The starting design is an antibody Fv modelled against bL27, a protein of the bacterial large ribosomal subunit. It sits on the target mainly through its three heavy-chain CDR loops, with help from CDR-L3.

Starting design: VH: EVQLVQSGAEVKKPGESLKISCKGSGYSFITKYIGWVRQMPGKGLEWMGDILPLVGISTYSEKFKVQVTISADKSISTAYLQWSSLKASDTAMYYCARFKNVKPGSPVFPMEYWGQGTLVTVSS VL: DIVMTQTPLSLSVTPGQPASISCRSSQSLVDSDGDTGLHWYLQKPGQSPQLLIYKASDRASGVPDRFSGSGSGTDFTLKISRVEAEDVGVYYCSQTYDVVVTFGQGTKVEIK

Target: MAHKKAGGSGHNGRDSNPKYRGVKVADGQEVLPGGVIIRQCGTHFHPGEGTDIGRDYTIFAITQGVVKFQRVGKTGKRVVVLPKAN

Predicted starting complex, target first:
């Protein structure tokens, strides 16, 4: 499944299939504005600084920088885009 | 102030192509979804699809997926709805609308600002 | 697709009297964060639609407080506490819970 949720899957009824979602930009890698970082079903990762979330729960960069994955609390996960260090 | 200004009314024949436009101003165009909504004469509202210009990804209603193309030109803050071959049944009013970000990181997006509409008439 | 069903489809109201419109969805519109993807629009005669209520109960900017929305899950209500002449038009509920957006059939409100 590419960049949008079109409905219809190999499974009858419901549920997401994790094979069609996932992290598209690894921790520590650079991204440009508009770069897709995570495709997901529901909000497993939350957007943070330098990112935003789309109607299909895709997390994408809104600034140029380095992707960082963060743990938030006990079970939460967040992704940010931070400026490069000099 | 936020404005969505659509291209003018069109009178076309079946089989002709058409591209109508929706120009956004007064906000950061590329970071907001723009959707297209059809209203056939005397009928209700139908969502056709939308685009997030920053990412460049369009989502379509299954009904319209093979009939139209939704695109955007970020350099002129303009979204487009395009047919390769019009049918008489495409006669309708077409609205563009900008989705609202109700709070940071929320996936809930009502359509807050609407264009004035573009009337498309397709007849032989 | 999530089906949105409005009742009534038509409503004739004496000015100054209350009006109530129901919207029912084929599945819950409440996401895992507790946000409700149900919105109300008014299309006045000859005009574009305008947002009235979002997230079931939040009034859009500039919308008079005589408009209120309520409900949860699958059953939603729009109320106008005192209908005025400027309130005539067609009211639509809509959901954005799913990436595929759907609208109700519309409820035409007239003054009698």
């Amino acid at each position: 499944m590419a960049h949008k949720k079109a409905g219809g899957s190999g499974h009858n009824g419901r549920d997401s299939n994790p094979k069609y979602r996932g992290v598209k930009v690894a921790d520590g890698q650079e991204v440009l504005p508009g770069g897709v970082i995570i495709r997901q079903c529901g909000t497993h990762f939350h957007p943070g600084e330098g990112t935003d979330i789309g109607r299909d729960y895709t997390i994408f960069a809104i600034t140029q920088g380095v992707v960082k994955f963060q743990r938030v609390g006990k079970t939460g996960k967040r992704v940010v885009v931070l400026p490069k260090a000099n | 102030e936020v404005q969505l200004v659509q291209s003018g009314a069109e009178v076309k024949k079946p089989g002709e192509s058409l591209k109508i436009s929706c120009k956004g101003s007064g906000y950061s165009f590329i970071t907001k979804y723009i959707g297209w909504v059809r209203q056939m004469p005397g009928k209700g509202l139908e969502w056709m699809g939308d685009i997030l210009p920053l990412v460049g990804i369009s989502t379509y209603s299954e009904k319209f997926k093979v009939q139209v193309t939704i695109s955007a030109d970020k350099s002129i803050s303009t979204a487009y709805l395009q047919w390769s071959s019009l049918k008489a049944s495409d006669t309708a009013m077409y609205y563009c609308a900008r989705f609202k970000n109700v709070k940071p990181g929320s996936p809930v997006f009502p359509m807050e600002y609407w264009g004035q509409g573009t009337l498309v008439t397709v007849s032989s | 697709d999530i089906v949105m069903t409005q009742t009534p489809l038509s409503l004739s109201v004496t000015p100054g009297q209350p009006a109530s419109i129901s919207c029912r969805s084929s599945q819950s519109l409440v996401d895992s964060d507790g946000d409700t993807g149900l919105h109300w629009y008014l299309q006045k005669p000859g005009q574009s639609p305008q947002l009235l209520i979002y997230k079931a109960s939040d009034r859009a900017s500039g919308v008079p407080d005589r408009f209120s929305g309520s409900g949860s899950g699958t059953d939603f209500t729009l109320k106008i506490s005192r209908v005025e002449a400027e309130d005539v038009g067609v009211y639509y509920c809509s959901q954005t819970y799913d990436v595929v957006v759907t609208f109700g059939q519309g409820t035409k409100v007239e003054i009698k």

Numbering runs sequentially along each chain. Binder residues carry a VH or VL prefix, and unprefixed residues belong to the target. Nothing here is measured in a lab: structures and outcomes alike are computed.

The interface centres on the target's R55. VH D50 forms a salt bridge with it, VH Y33, VH F99 and VH F109 surround it, and VH Y33 and VL V99 add hydrogen bonds. Nearby, VH L52, VH L54 and VH V55 cover a nonpolar patch formed by P33, G34, F60 and I62, while VH P107 rests against Y57.

## Step 1: VH L54I + VH V108I

VH L54 touches P33, G34, F60 and I62, while VH V108 has no lasting target contact. With isoleucine at both, does predicted binding go up, go down or stay flat?

Up, and both mutations are kept. VH I54 has the same partners and VH I108 still has none, but VH V55 gains G34 and VH P107 gains R55. The loops may settle more snugly, though neither mutation can be credited alone.

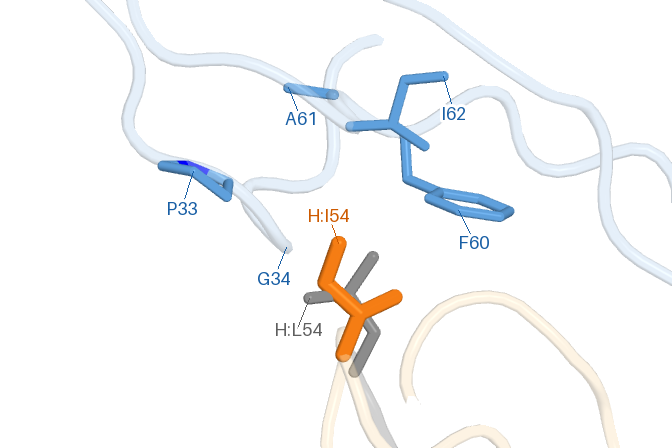
VH L54I beside P33, G34, F60 and I62, with the old side chain gray, the new one orange and target residues blue. In every panel, a dashed line is a polar contact in that particular model; the text follows the consensus of the predictions, so the two can differ.

## Step 2: VH I54L + VH P107A

VH I54 covers the nonpolar patch, and VH P107 lies against R55 and Y57. What is the verdict on leucine and alanine here?

Strongly detrimental in the prediction, so the pair is dropped. Leucine keeps the patch contacts, but alanine holds only Y57. Losing proline's stiffness and its contact with R55 may account for part of the cost.

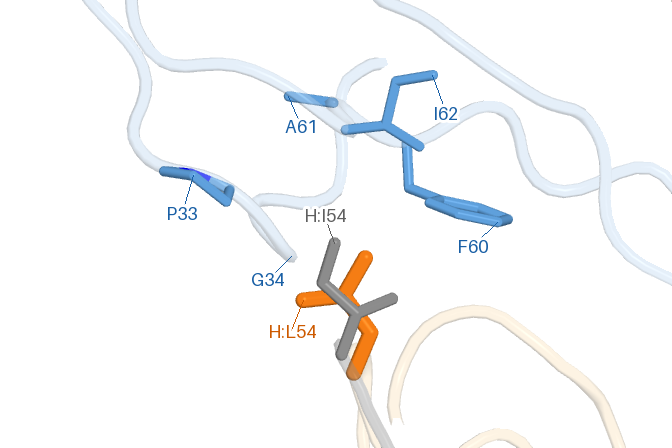
VH I54L beside P33, G34, F60 and I62.

## Step 3: VH F109Q

VH F109 presses against G54 and R55. Would a colleague be justified in expecting glutamine to bind more poorly?

No, it is predicted to bind more strongly, and it is carried forward. Glutamine stays against R55 but leaves G54. A flexible polar side chain may suit these charged surroundings better than a phenyl ring.

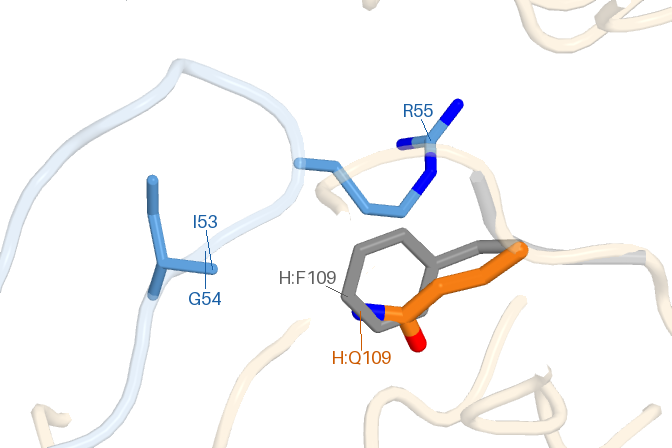
VH F109Q beside I53, G54 and R55.

## Step 4: VL V99Q

VL V99 makes a backbone hydrogen bond to R55 and leans on D56. Does the glutamine variant bind less well than the best design so far?

Yes, less well in the model, so valine stays. Both contacts survive, leaving the decline unexplained.

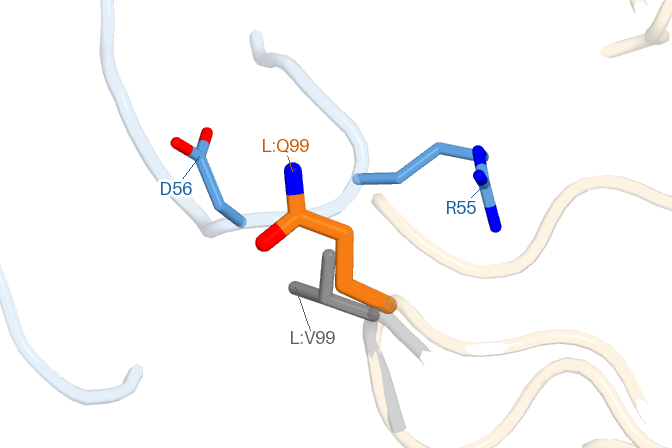
VL V99Q beside R55 and D56.

## Step 5: VH S106Y + VL V99Y

VH S106 only grazes I53, while VL V99 meets R55 and D56. Are two tyrosines harmful or helpful to the complex?

Very harmful, by prediction, and neither is kept. The variant cannot be placed reliably, so its contacts are unknown. The large rings may crowd the interface.

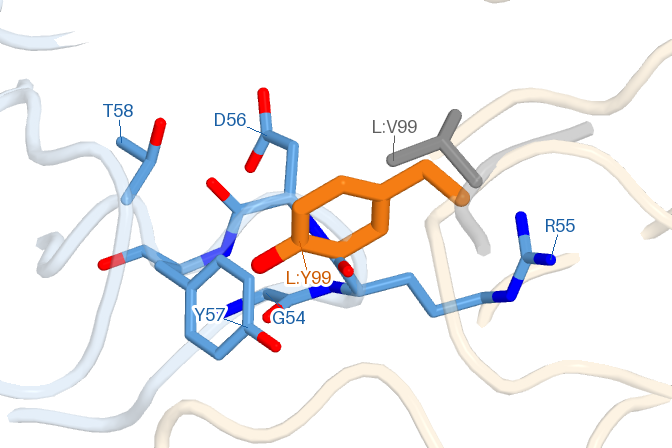
VL V99Y laid onto the earlier design's pose, near R55, D56 and Y57.

## Step 6: VH D50E + VL V99D

VH D50 pairs with the charge of R55, and VL V99 contacts R55 and D56. How would these mutations change engagement with the target?

They greatly weaken modelled engagement and are discarded. VH E50 keeps the salt bridge and lies against R55, but VL D99 loses the backbone hydrogen bond. It also remains beside D56, where like charges probably repel.

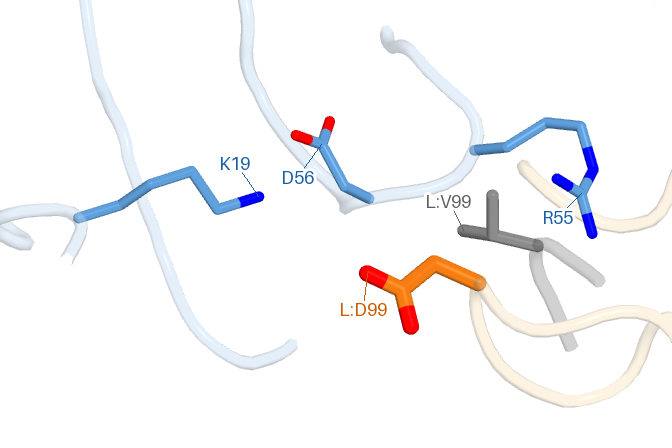
VL V99D with K19, R55 and D56.

## Step 7: VH S106L + VL V101D

VH S106 brushes I53, and VL V101 brushes R55. Does leucine plus aspartate send predicted binding up, down or nowhere?

Far down, so both are left behind. No dependable binding geometry emerges. Even light contacts may leave little room for extra bulk or charge.

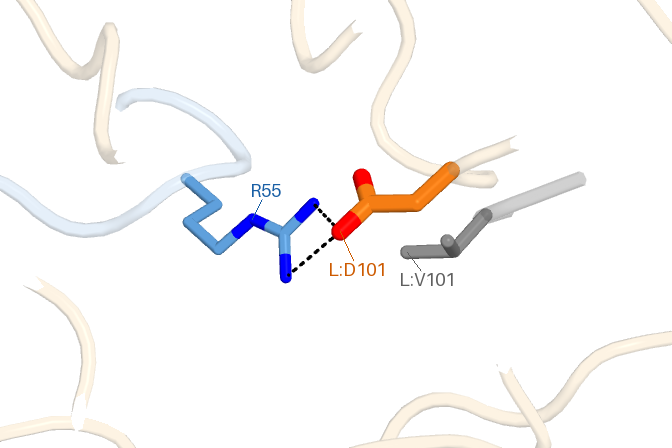
VL V101D beside R55.

## Step 8: VH D50S + VL V99T

Both old residues hold R55, VH D50 by a salt bridge and VL V99 by a backbone hydrogen bond. What is the verdict on two small hydroxyl side chains?

Highly detrimental in the model, and they are not adopted. The arrangement of the complex becomes uncertain. Serine cannot form the salt bridge, a plausible cause that this pair does not isolate.

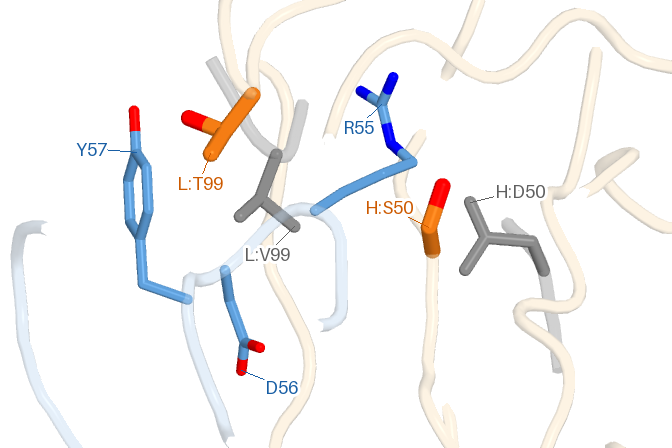
VL V99T + VH D50S with R55, D56 and Y57.

## Step 9: VH L52W + VH F99H

VH L52 rests on F60, and VH F99 on R55. If a colleague expects this variant to bind more poorly, does the prediction agree?

Yes, by a wide margin, so the old residues stay. There is no trustworthy structure to inspect. Tryptophan may be too large, or histidine may support the arginine less well.

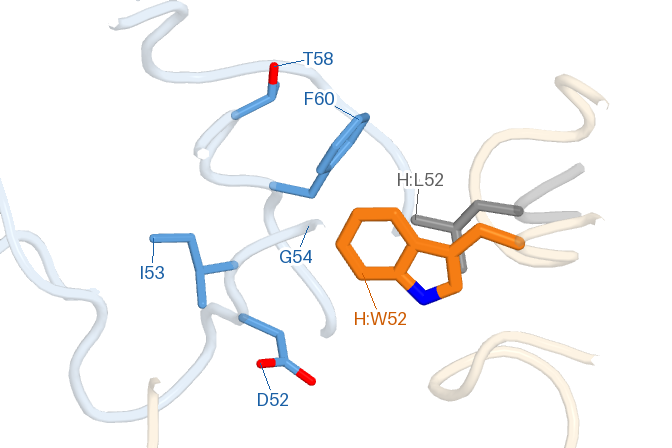
VH L52W with D52, I53, G54, T58 and F60.

## Step 10: VH Y33R + VH Q109Y

VH Y33 lies against G54 and R55 and hydrogen-bonds to the latter's backbone; VH Q109 also touches R55. Does this variant bind less well than the best design so far?

Yes, predicted binding is much poorer, and the pair is dropped. Its placement is unresolved, but a positive charge near R55 could repel it, and tyrosine restores a ring where step 3 favored glutamine.

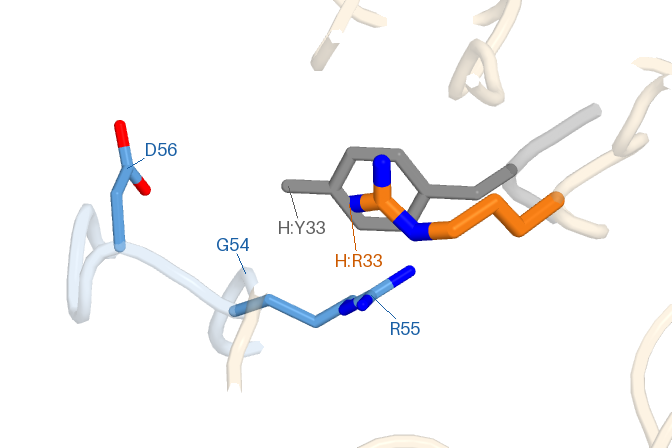
VH Y33R beside G54, R55 and D56.

## Step 11: VH I54F + VL V99Y

VH I54 sits on the nonpolar patch, and VL V99 beside R55 and D56. Do aromatic replacements help or harm?

They do great harm in the prediction and are set aside. Both keep their partners, but the binder shifts on the target, perhaps to accommodate the rings.

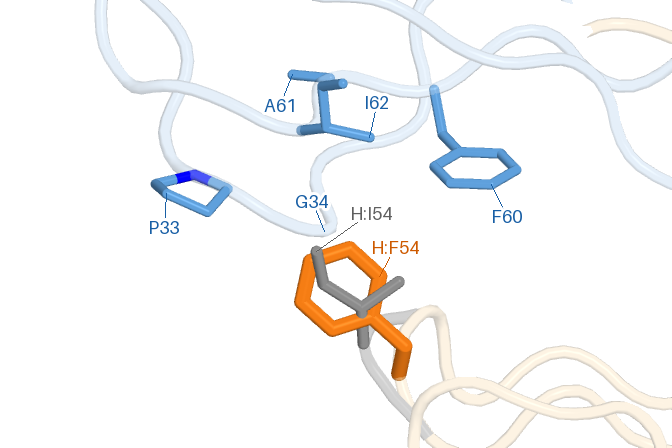
VH I54F beside P33, G34, F60 and I62.

## Step 12: VH V55T + VH P107G

VH V55 touches G34 and F60, while VH P107 touches R55 and Y57. How does engagement respond to threonine and glycine?

Computed engagement weakens sharply, so neither stays. Threonine keeps valine's contacts, but glycine loses Y57 and only skims G54 and R55. As in step 2, removing proline may loosen CDR-H3; a hydroxyl on the nonpolar patch could also cost something.

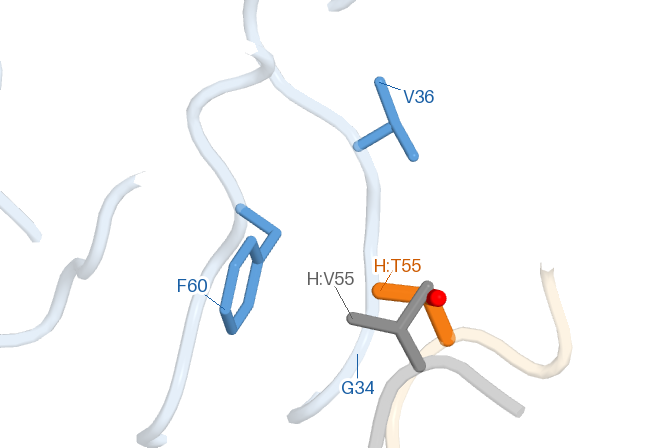
VH V55T beside G34, V36 and F60.

## Step 13: VH Q109D + VL V99D

VH Q109 contacts R55, and VL V99 contacts R55 and D56. With two aspartates, is predicted binding up, down or flat?

Steeply down, and both are discarded. The model settles on no reliable complex. Although R55 is positive, added acids may be repelled by D56 or VH D50.

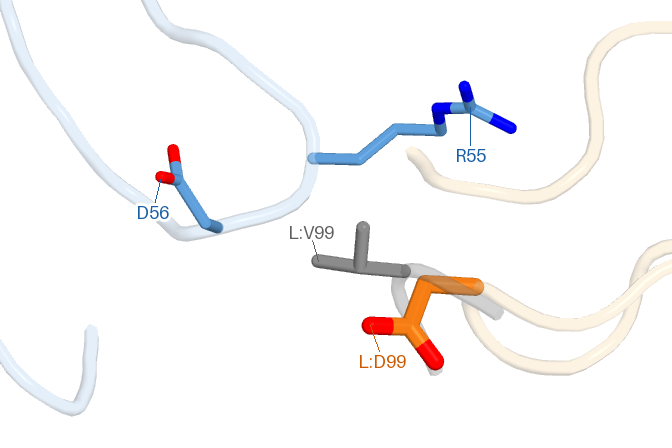
VL V99D beside R55 and D56.

## Step 14: VH I54Y + VH P107Q

VH I54 covers the patch around F60, and VH P107 meets R55 and Y57. What is the verdict on tyrosine plus glutamine?

Severely detrimental, as computed, so the design is unchanged. The new contacts cannot be read with confidence. Extra bulk on the patch and the loss of proline are again plausible causes.

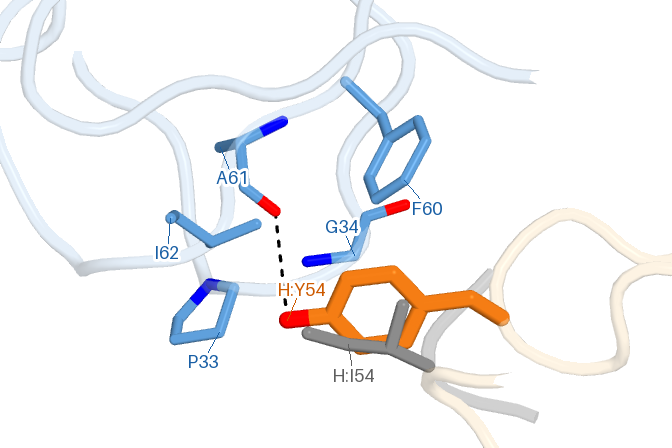
VH I54Y beside P33, G34, F60 and I62.

## Step 15: VH Y33E + VH P110V

VH Y33 contacts G54 and R55, while VH P110 has no stable target partner. Suppose a colleague expects poorer binding: does the model agree?

No, it predicts stronger binding, and both mutations are kept. VH E33 preserves tyrosine's contacts, including the hydrogen bond to the R55 backbone, and VH V110 remains without a partner.

Elsewhere, VH Y27 now rests on I62 and hydrogen-bonds to its backbone, and VH K32 forms a salt bridge with D52. VH I54 gives up I62, and VH P107 gives up R55. A repositioned CDR-H1 may explain the gain, though either mutation could drive it.

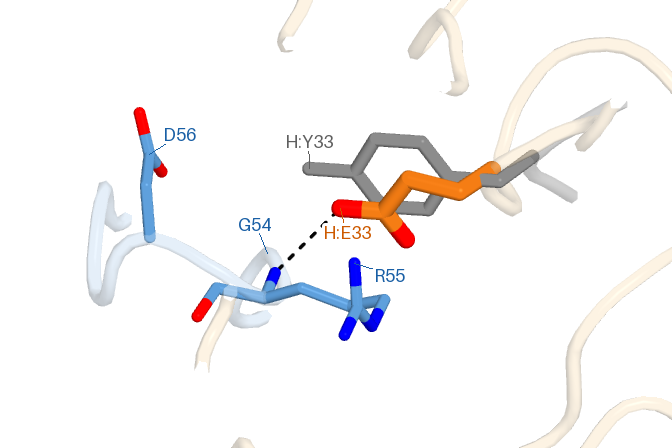
VH Y33E beside G54, R55 and D56.

## Step 16: VH F99P + VL D98R

VH F99 lies against R55, to which VL D98 makes a backbone hydrogen bond. Does this variant bind less well than the best design so far?

Yes, far less well in the prediction, and it is dropped. VL R98 keeps the hydrogen bond, but VH P99 loses R55. VH Y27 also releases I62, and VH E33 leaves G54, suggesting that the disturbance spreads into CDR-H1.

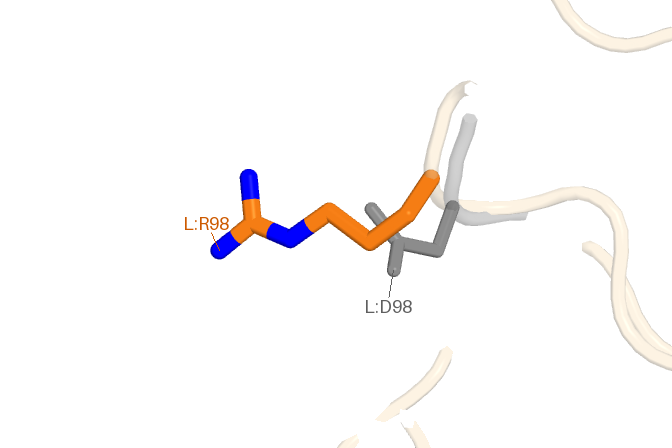
VL D98R, with no target residue close enough to be drawn.

## Step 17: VH K32H + VH I57T

VH K32 forms the salt bridge with D52, while VH I57 just reaches R39 and D56. Is this pair helpful or harmful?

Harmful in the model, so it is not retained. Histidine has no lasting target contact, threonine only grazes R39, and VH Y27 loses I62. Shorter and mostly neutral, histidine probably cannot replace lysine's charge pairing.

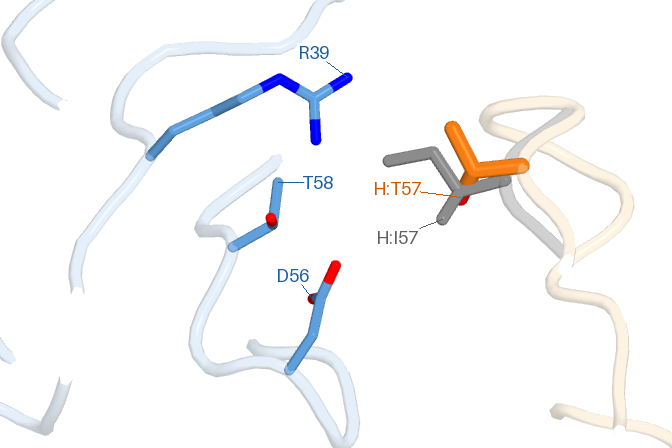
VH I57T with R39, D56 and T58.

## The resulting design

The best design overall comes from step 15 and carries VH Y33E + L54I + V108I + F109Q + P110V, with VL unchanged. It is predicted to bind far better than the start, with a confidently modelled interface.

Final design: VH: EVQLVQSGAEVKKPGESLKISCKGSGYSFITKEIGWVRQMPGKGLEWMGDILPIVGISTYSEKFKVQVTISADKSISTAYLQWSSLKASDTAMYYCARFKNVKPGSPIQVMEYWGQGTLVTVSS VL: DIVMTQTPLSLSVTPGQPASISCRSSQSLVDSDGDTGLHWYLQKPGQSPQLLIYKASDRASGVPDRFSGSGSGTDFTLKISRVEAEDVGVYYCSQTYDVVVTFGQGTKVEIK

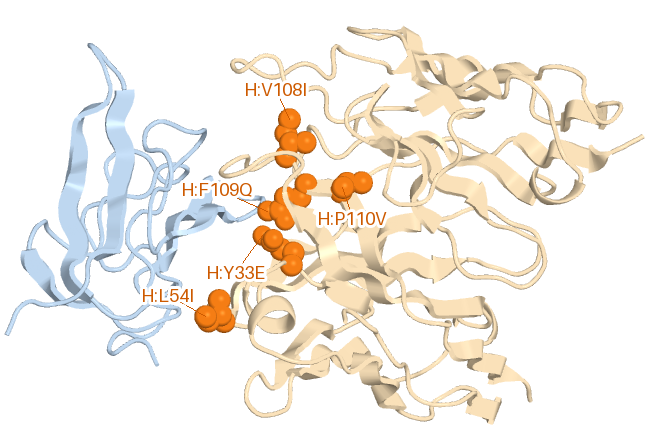
The whole final complex, with the target pale blue, the binder pale orange and side chains that differ from the start as orange spheres.

The predictions favor a binder that encloses R55, with aspartate at VH 50 for the salt bridge, phenylalanine at VH 99 for packing, and backbone hydrogen bonds from VL 98 and VL 99. Glutamine at VH 109, the only gain isolated by a single mutation, touches R55 and in the final design also hydrogen-bonds to the I53 backbone. Glutamate at VH 33 is favored together with valine at VH 110.

Around that centre, they favor aliphatic side chains at VH 52, VH 54 and VH 55 over F60, proline at VH 107 against Y57, and valine at VL 99. Lysine at VH 32 reaches D52, while VH Y27 and VH T31 cover I62.

They disfavor large rings in CDR-H2, acids at VL 99, and removal of the salt bridges or VH P107. Because those warnings come from paired mutations, each position's share remains uncertain.